Researcher: The target is a DUF6758 family protein from Blastococcus, possibly a single domain of it: MSASPVCPRCGEPLAVRHGSEAHAWCHVHGAVTPLHHTALVAHDAIAAVTADARVPAWVPDPVPPGWAVTGLAWGGEPNARAIVVDCAGPGPLGGAAELVLVAEEPGTGVGCGYAGLPGLDPGDVISGPSSVGVEAAGQHAPLWAVPTREDRAAFVGEAYGVWLWLVMWPMSAAWLLVEELRLLDLRERIYPDLPLGPVGEHLLPGR

The starting binder is a nanobody: DVQLQASGGGSVQAGGSLRLSCVASQNMYNIGQIGWYRQVPGSQRERVALIINFIILVAGSVEGRFTISRDNAKNSIYLQMNNLKPEDSAVYYCRAFYGGDYWGQGTQVTVSS

In silico complex, binder last:
């Protein structure tokens, strides 16, 4: 009983074709991995999305002051191959800010959709010296800046054998990465006092 | 290991301009983060402007007045400070992240009314 899935590339609603749940159709992008989503984040929703998931569900630990988890998105069946955690709060330099964390196996297109890249995977972005890093479940994960639209800052790297994306709005929210963020995998630890809040502007890609 | 040399500070009247320079001992292209902080005695060091690859971050308090730029051929970054205000008075430090934090010695900026 989830909301209708969307295209991971553009966030448009997908057609549900008779007899074909594995290949939902985007009018713009053709056959895609359906992206399911919810703004009703609770322990039950987290547990359902993370059950036997093939990828981590990343969240900042601690969640920055005044920030909250505001939504989840996921793709792949029966076990999620992409998990999106949407967070929102006060920007480091003032105003409202949003952070989307994506863990995904290659080929889903989810990270690129949020980052504003045209392909399914990062391509040549991961080359040369890394720009920043995070501590993902106790291990350092270097991140590379993604050239994209000027309304956001996007970074990609690899953690635990899958892609890790951080996408932030506005670009100034990237000040959060100046000192290394710590990420907790919600599959492996209960976060009993996880701050939860109303849906952000960027739960769906393509915006 | 990165050594940073900051210069260009001085005294100026409100509304004036200054340009700060910072020269790095390493190839600037290989430095993942580089930029400027400032500190008034008795206060915490405040973020001013930072370059992360092609991402430029500028503090809200100086947006539209300060511009950070990079010259890789000279291994230098610059902070162009326009329309200076008395509250901009501080010691300005350049900072680089290159496997760890590295700080320059600072350069004093004093803005009089």
């Amino acid at each position: 009983m989830s909301a209708s899935p969307v295209c991971p590339r553009c966030g448009e609603p997908l057609a549900v074709r008779h007899g074909s749940e594995a290949h939902a159709w985007c009018h713009v992008h053709g056959a895609v991995t359906p992206l399911h989503h919810t703004a009703l984040v609770a322990h039950d929703a987290i547990a359902a999305v993370t059950a036997d998931a093939r990828v981590p569900a990343w969240v900042p630990d601690p969640v920055p002051p005044g920030w909250a988890v505001t939504g989840l998105a996921w793709g792949g069946e029966p076990n999620a191959r992409a998990i999106v955690v949407d967070c929102a709060g006060p920007g480091p330099l003032g105003g409202a800010a949003e952070l989307v964390l994506v863990a995904e196996e290659p080929g889903t297109g989810v990270g690129c959709g949020y980052a504003g890249l045209p392909g399914l995977d990062p391509g040549d972005v991961i080359s040369g010296p890394s720009s920043v890093g995070v501590e993902a479940a106790g291990q350092h994960a270097p991140l590379w800046a993604v050239p994209t639209r000027e309304d956001r800052a996007a970074f990609v790297g690899e953690a635990y054998g899958v892609w890790l994306w951080l996408v932030m709005w506005p670009m100034s929210a990237a000040w959060l990465l100046v000192e290394e963020l710590r990420l907790l995998d919600l599959r492996e630890r209960i976060y009993p006092d996880l701050p939860l809040g109303p849906v952000g502007e960027h739960l769906l890609p393509g915006r | 290991d990165v050594q940073l040399q900051a210069s260009g500070g001085g005294s100026v009247q409100a509304g004036g301009s200054l340009r700060l320079s910072c020269v790095a001992s390493q190839n600037m292209y290989n430095i993942g983060q580089i930029g400027w902080y400032r500190q008034v005695p008795g206060s915490q060091r405040e973020r001013v402007a930072l370059i992360i690859n092609f991402i430029i971050l500028v503090a809200g308090s100086v947006e539209g007045r300060f511009t950070i730029s990079r010259d890789n051929a000279k291994n230098s970054i610059y902070l162009q400070m326009n329309n200076l205000k008395p509250e901009d008075s501080a010691v300005y430090y350049c900072r680089a992240f290159y496997g760890g934090d590295y700080w320059g010695q600072g350069t004093q900026v004093t803005v009089s009314s």

Numbering runs sequentially along each chain, with no antibody scheme. Where does the binder sit?

Modeller: Structures and binding changes alike come from a computational model, not from measurement. The binder lies across helix, strand and loop, mainly using CDR2. Its Leu50 rests on the target's helical Trp175 and Val178, and its Leu57 on Ser172, Ala174 and Trp175. Framework Arg47 also leans on Trp175. Binder Ile52 covers the strand residues Ser131, Val132 and Phe155, Ile55 meets Ala153, Phe155 and Met171, and Phe54 lies against Ala145, Val146 and Pro147.

Researcher: Does Phe97Tyr, in CDR3, bind more tightly or more loosely than the starting design?

Modeller: More tightly, by prediction, so it becomes the current lead. Phe97 has no stable contact, whereas tyrosine grazes the target's Ser130, Ser131 and His140. Binder Arg47 also gains a hydrogen bond to the Trp175 backbone. The added hydroxyl may suit those polar neighbours.

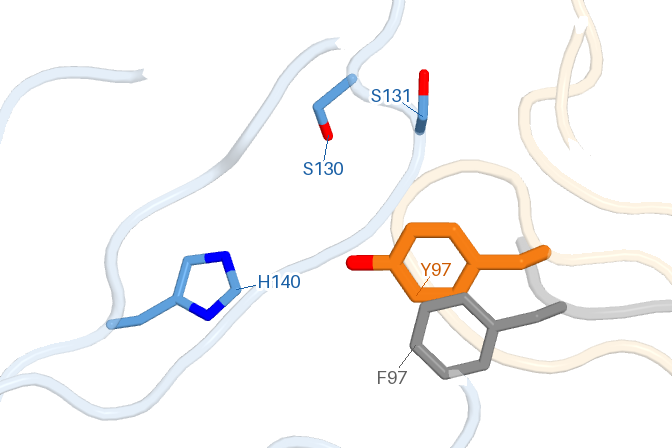
Phe97Tyr is shown beside Ser130, Ser131 and His140, with the old side chain gray, the new one orange and target residues blue. Each close-up shows one of several predicted models, with close polar atoms joined by dashes; the discussion ignores those that don't recur across predictions.

Researcher: Does Tyr97Leu disrupt or promote association?

Modeller: Predicted association is about unchanged, and Tyr97 stays. Leucine gives up the light contacts, while Arg47 moves its hydrogen bond from the backbone of target Trp175 to that of Val178. So the hydroxyl cannot be the whole explanation for tyrosine's advantage over phenylalanine.

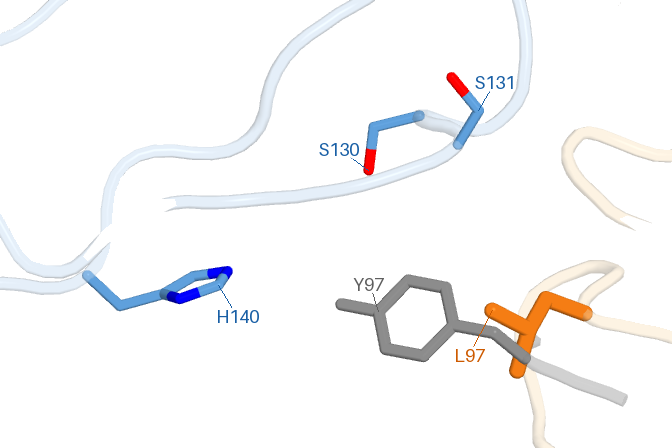
Tyr97Leu is shown with target Ser130, Ser131 and His140.

Researcher: Give me a call on Leu57Phe, in CDR2: keep, cut or indifferent?

Modeller: Cut; predicted binding worsens sharply. Leucine fits against the target's Ser172, Ala174 and Trp175, but with phenylalanine the binder cannot be placed reliably. I infer that a broad, rigid ring is too much for this spot on the helix.

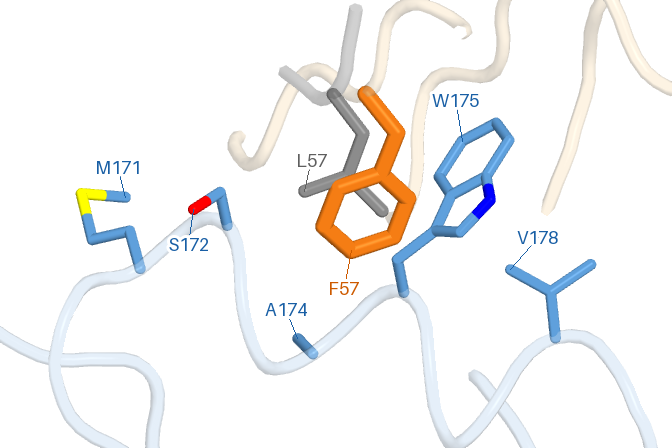
Leu57Phe is shown with target Met171, Ser172, Ala174, Trp175 and Val178.

Researcher: Does Ala59Leu, further along CDR2, gain or lose affinity?

Modeller: It loses predicted affinity and is dropped. Both side chains only brush the target's Leu93 and Trp175, so the extra bulk buys no packing. Binder Ile52 gains contact with Phe155 while Ile55 leaves Ala153, which may reflect a less favourable seating of the loop.

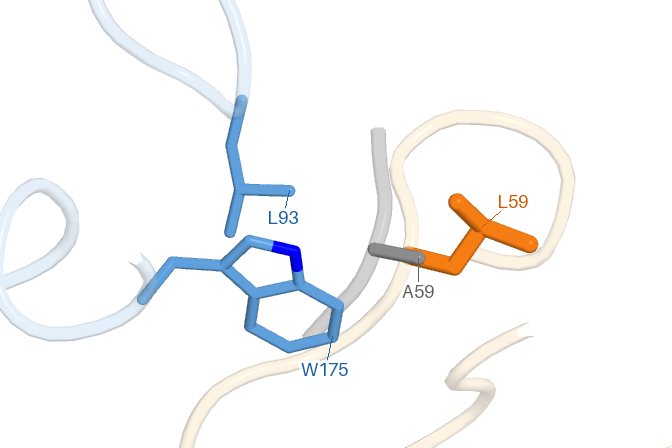
Ala59Leu is shown near target Leu93 and Trp175.

Researcher: Is Asn53Trp, also in CDR2, going to bind worse or better?

Modeller: Worse, the model says, so Asn53 remains. Asparagine lightly touches the target's Ser131 and Ala145, whereas tryptophan presses on Ala145 alone. A small polar group may suit the space beside the serine better than a large ring.

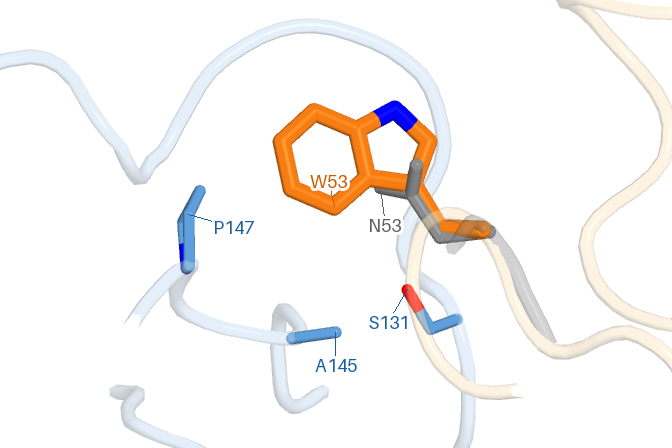
Asn53Trp is shown with target Ser131, Ala145 and Pro147.

Researcher: Does Gly32Thr in CDR1, together with Leu57Phe, bind more tightly or more loosely than the current lead?

Modeller: Much more loosely in the prediction, and both are discarded. Gly32 skims the target's Ser130 and Ser131, but this variant has no dependable pose to compare. Leu57Phe does the same alone, so we learn little about threonine.

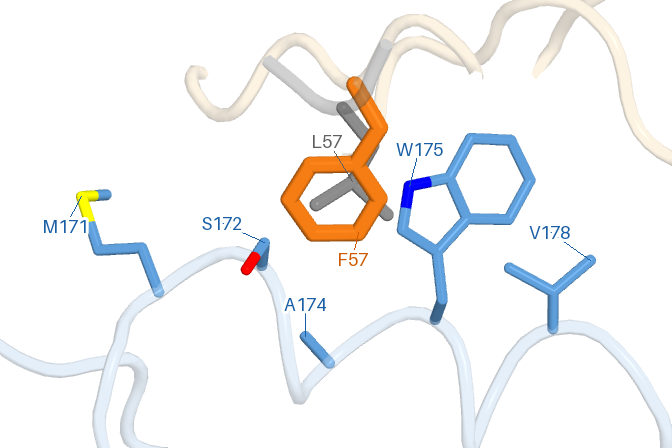
The Leu57Phe replacement is shown by target residues including Ser172, Ala174 and Trp175.

Researcher: What does Val58Leu, in CDR2, do to association?

Modeller: Computed association is essentially unaffected, and Val58 stays. Either residue makes only glancing contact with the target's Leu93 and Trp175, so an extra carbon apparently has little to work with.

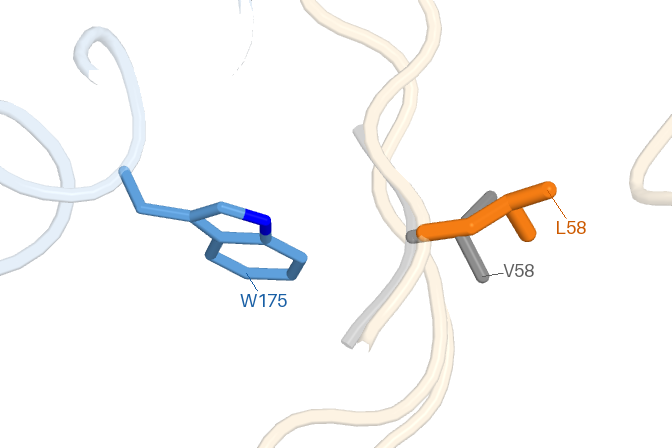
Val58Leu is shown beside target Trp175.

Researcher: Your call on Gly32Pro?

Modeller: Keep; predicted binding improves, making this the current lead. Where glycine only skims the surface, proline nestles against the target's Pro129, Ser130 and Ser131. Binder Asn53 now hydrogen-bonds to Ser131 and packs against Ala145, and the Val58 backbone bonds to Trp175, although Arg47 loses its Trp175 bond and Ile52 its Ser131 contact. Proline adds nonpolar surface and restricts the backbone, and either could help.

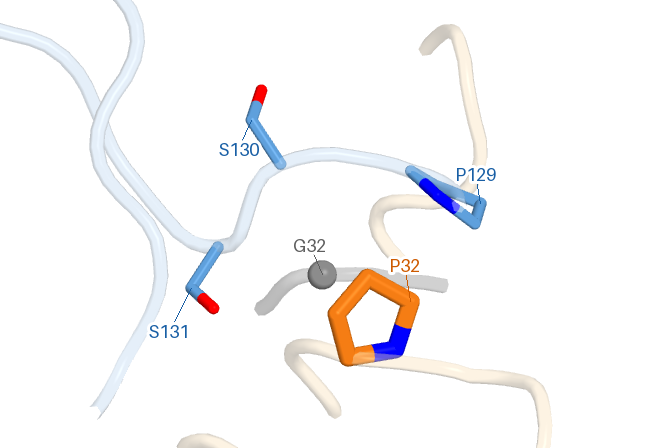
Gly32Pro is shown with target Pro129, Ser130 and Ser131.

Researcher: Is affinity gained or lost with Phe54Leu plus Leu57Phe, both in CDR2?

Modeller: Much predicted affinity is lost, and neither carries forward. The original residues cover the target's Ala145 to Pro147 stretch and its helix, respectively, but the variant's placement is uncertain. Phe57 could account for that, leaving leucine at 54 unjudged.

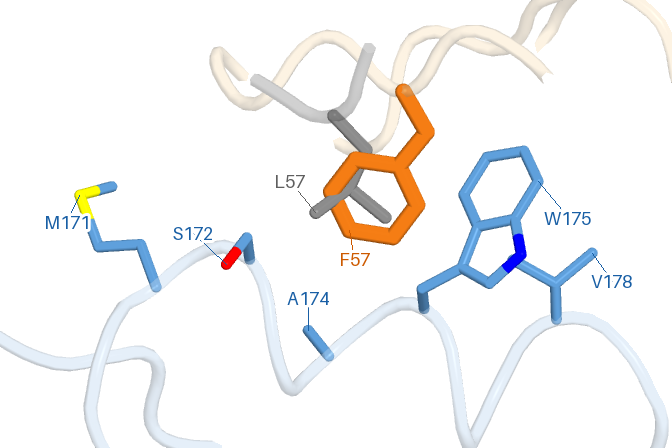
Leu57Phe is shown against target Met171, Ser172, Ala174, Trp175 and Val178.

Researcher: Will Gln33Asn in CDR1, with Val58Tyr, bind worse or better?

Modeller: About equally, by prediction, so the current lead stands. The shorter amide at 33 keeps the hydrogen bond to the target's Ser131 backbone. Tyr58 merely brushes Leu93 and Trp175, losing valine's backbone bond, while binder Arg47 regains its bond to Trp175. Elsewhere, packing gains at binder Ile52 and Ala59 may offset losses at Pro32 and Ile55.

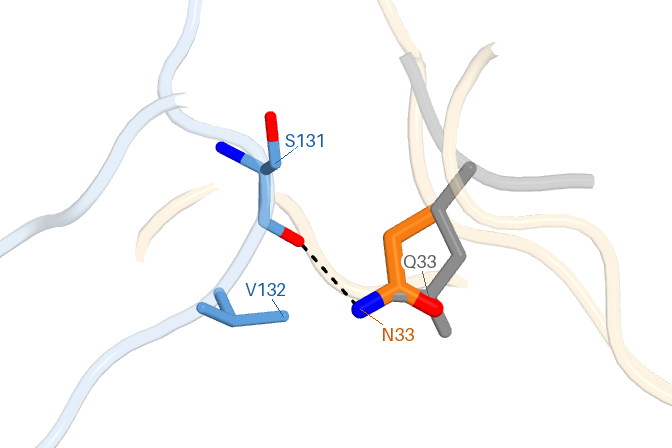
Gln33Asn is shown with target Ser131 and Val132.

Researcher: Tighter or looser with Ile52Val and Asn53Tyr, neighbours in CDR2?

Modeller: Far looser in the model, so both are rejected. The smaller residue at 52 contacts the target's Phe155 instead of Val132. Tyr53 still meets Ala145 but loses asparagine's hydrogen bond to Ser131, and binder Arg47 shifts from Val178 to Glu179. The result echoes tryptophan at 53, though the two replacements cannot be separated.

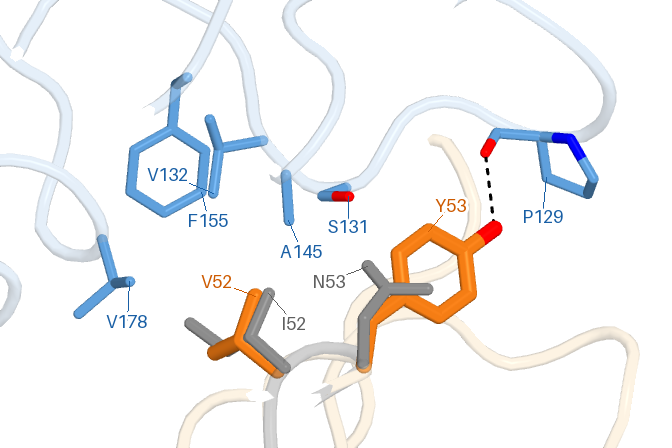
Ile52Val and Asn53Tyr are shown among target residues including Ser131, Val132, Ala145 and Phe155.

Researcher: Does Phe54Gly disrupt association or promote it?

Modeller: Predicted association is severely disrupted, and Phe54 stays. Its ring covers the target's Ala145, Val146 and Pro147, whereas glycine holds no lasting contact. Binder Ile55 also leaves Phe155, and a bond from Arg47 to Trp175 replaces the one from Val58. Losing that nonpolar cover is the likely cost, perhaps with a floppier loop.

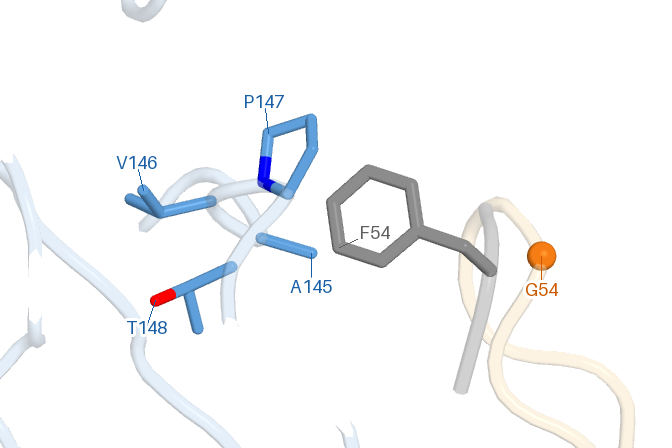
Phe54Gly is shown with target Ala145, Val146, Pro147 and Thr148.

Researcher: Keep, cut or indifferent on Asn53Ala with Leu57Phe?

Modeller: Cut; computed binding is far weaker. Alanine cannot make asparagine's side-chain bond to the target's Ser131, but there is no trustworthy pose to inspect. As with the other Phe57 variants, the accompanying replacement's effect is hidden.

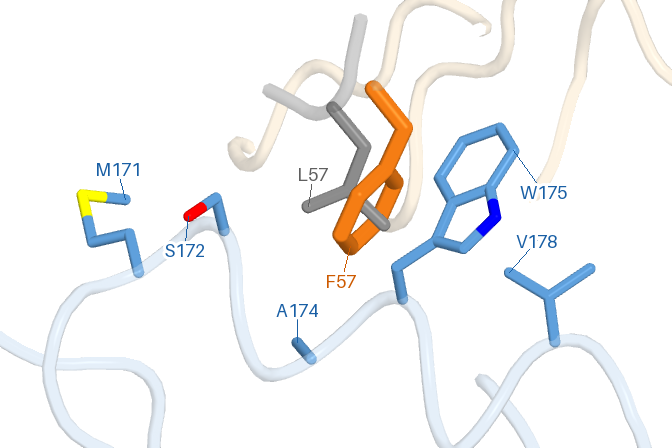
Leu57Phe is shown alongside target residues including Ser172, Ala174 and Trp175.

Researcher: Does Leu50Met with Ala59Gly, at either end of CDR2, gain or lose affinity?

Modeller: It gains predicted affinity and becomes the current lead. Methionine keeps leucine's partners, the target's Trp175 and Val178, and glycine, like alanine, only grazes Leu93 and Trp175. Binder Arg47 recovers its Trp175 backbone bond and Ile52 picks up Ser131 and Phe155, while Ile55 loses Ala153 and Val58 its bond. A flexible methionine and less bulk at 59 may let the loop settle, but neither can be credited alone.

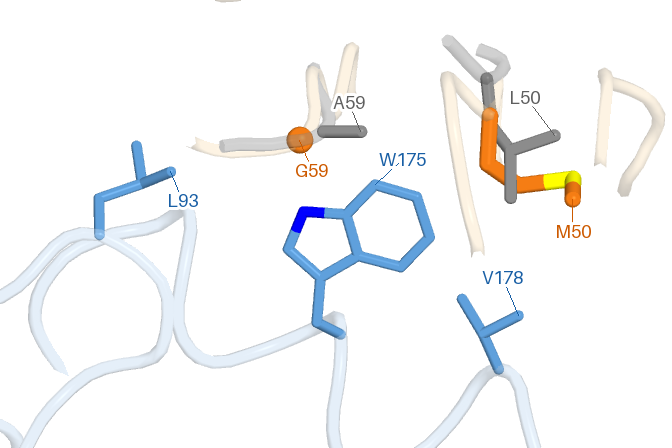
Leu50Met and Ala59Gly are shown with target Leu93, Trp175 and Val178.

Researcher: Is Asn30Lys in CDR1, with Arg95Leu in CDR3, going to bind worse or better?

Modeller: Worse, by prediction, so neither is adopted. Lys30 just reaches the target's Pro129, where asparagine has no regular partner. Leu95 loses arginine's hydrogen bond to the Val178 backbone and makes no stable contact instead. That loss is a plausible cause, despite a new salt bridge between binder Arg47 and target Glu179.

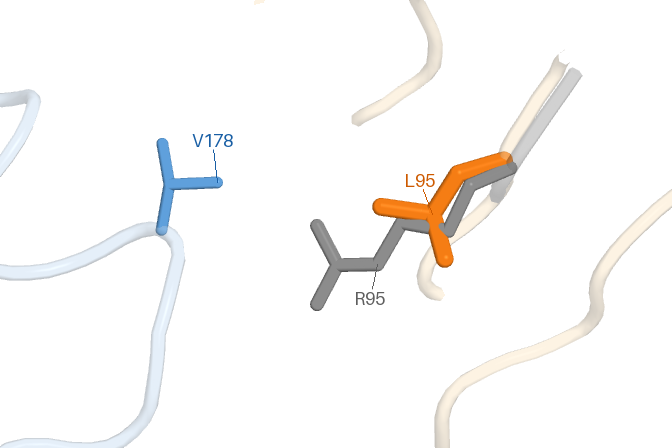
Arg95Leu is shown near target Val178.

Researcher: Does Asn30Asp with Met50Leu bind more tightly or more loosely?

Modeller: More loosely in the model, and the current lead holds. Asp30 brushes the target's Pro129, and Leu50 meets Trp175 and Val178 just as methionine does. Binder Ile55 regains Ala153, but Arg95 loses its Val178 bond and Tyr97 its packing on Val132. This fits a preference for Met50, although the new charge could equally be responsible.

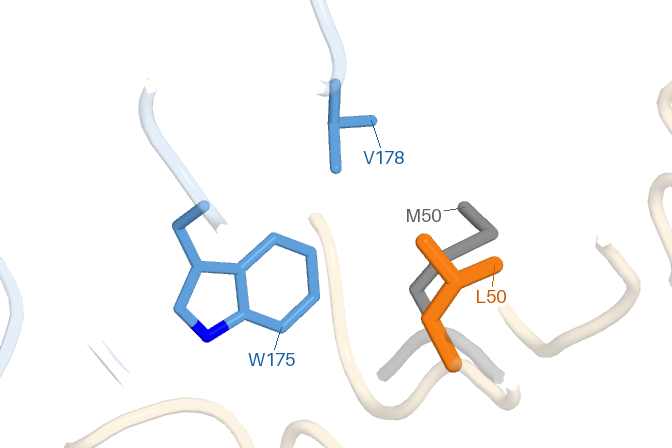
Met50Leu is shown with target Trp175 and Val178.

Researcher: How does association respond to Tyr29Asp with Pro32Thr, both in CDR1?

Modeller: Predicted association is weakened, so both are dropped. Asp29 loses tyrosine's light touch on the target's Pro129. Thr32 packs against Ser131 and bonds to its backbone, but gives up proline's contacts with Pro129 and Ser130. Binder Tyr97 leaves Ser131 and Val132, and Arg47 moves its bond from Trp175 to Pro92. New packing by binder Gln33 and Tyr37 apparently does not compensate.

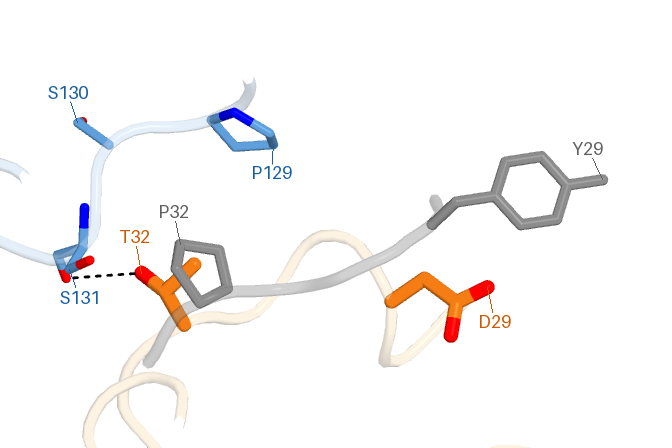
Pro32Thr and Tyr29Asp are shown with target Pro129, Ser130 and Ser131.

Researcher: Which design comes out best overall?

Modeller: The one carrying Gly32Pro, Leu50Met, Ala59Gly and Phe97Tyr: DVQLQASGGGSVQAGGSLRLSCVASQNMYNIPQIGWYRQVPGSQRERVAMIINFIILVGGSVEGRFTISRDNAKNSIYLQMNNLKPEDSAVYYCRAYYGGDYWGQGTQVTVSS

It is predicted to bind far better than the start, with a confidently modelled interface.

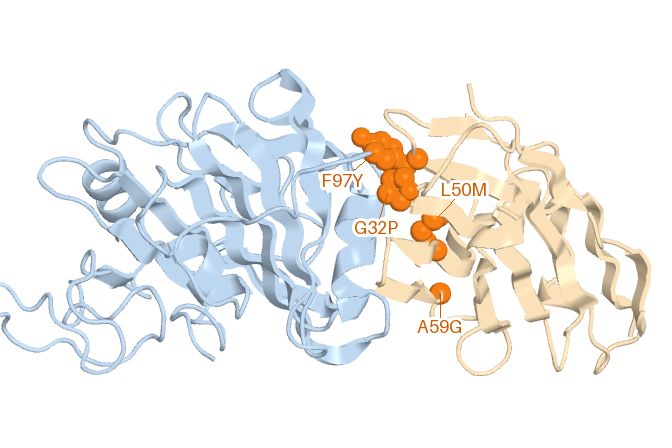
The whole final complex is shown with the target pale blue, the binder pale orange and side chains that differ from the start as orange spheres.

Researcher: What does this target want from a binder?

Modeller: The predictions favor a nonpolar CDR2 core: methionine at 50 against the target's Trp175 and Val178, isoleucines at 52 and 55 around Phe155, phenylalanine at 54 over Ala145 to Pro147, and leucine at 57 on the helix. Support is clearest for 54 and 57, each changed alone. Met50 is favored in company with Gly59, and Ile55 is untested.

Around that core, they favor proline at 32 against the target's Pro129 to Ser131, with amides at 33 and 53 hydrogen-bonding to Ser131. Binder Arg47 and Arg95 bond to the backbone at Trp175 and Val178, respectively. In the final design, Tyr97 packs against Ser131 and Val132 and bonds to the Gly133 backbone, while Tyr98 rests on Pro129. Position 58 appears tolerant.

They argue against phenylalanine at 57, glycine at 54, large aromatics at 53 and leucine at 59. More tentatively, because the evidence comes from paired replacements, avoid removing Arg95 or adding charge at 29 and 30.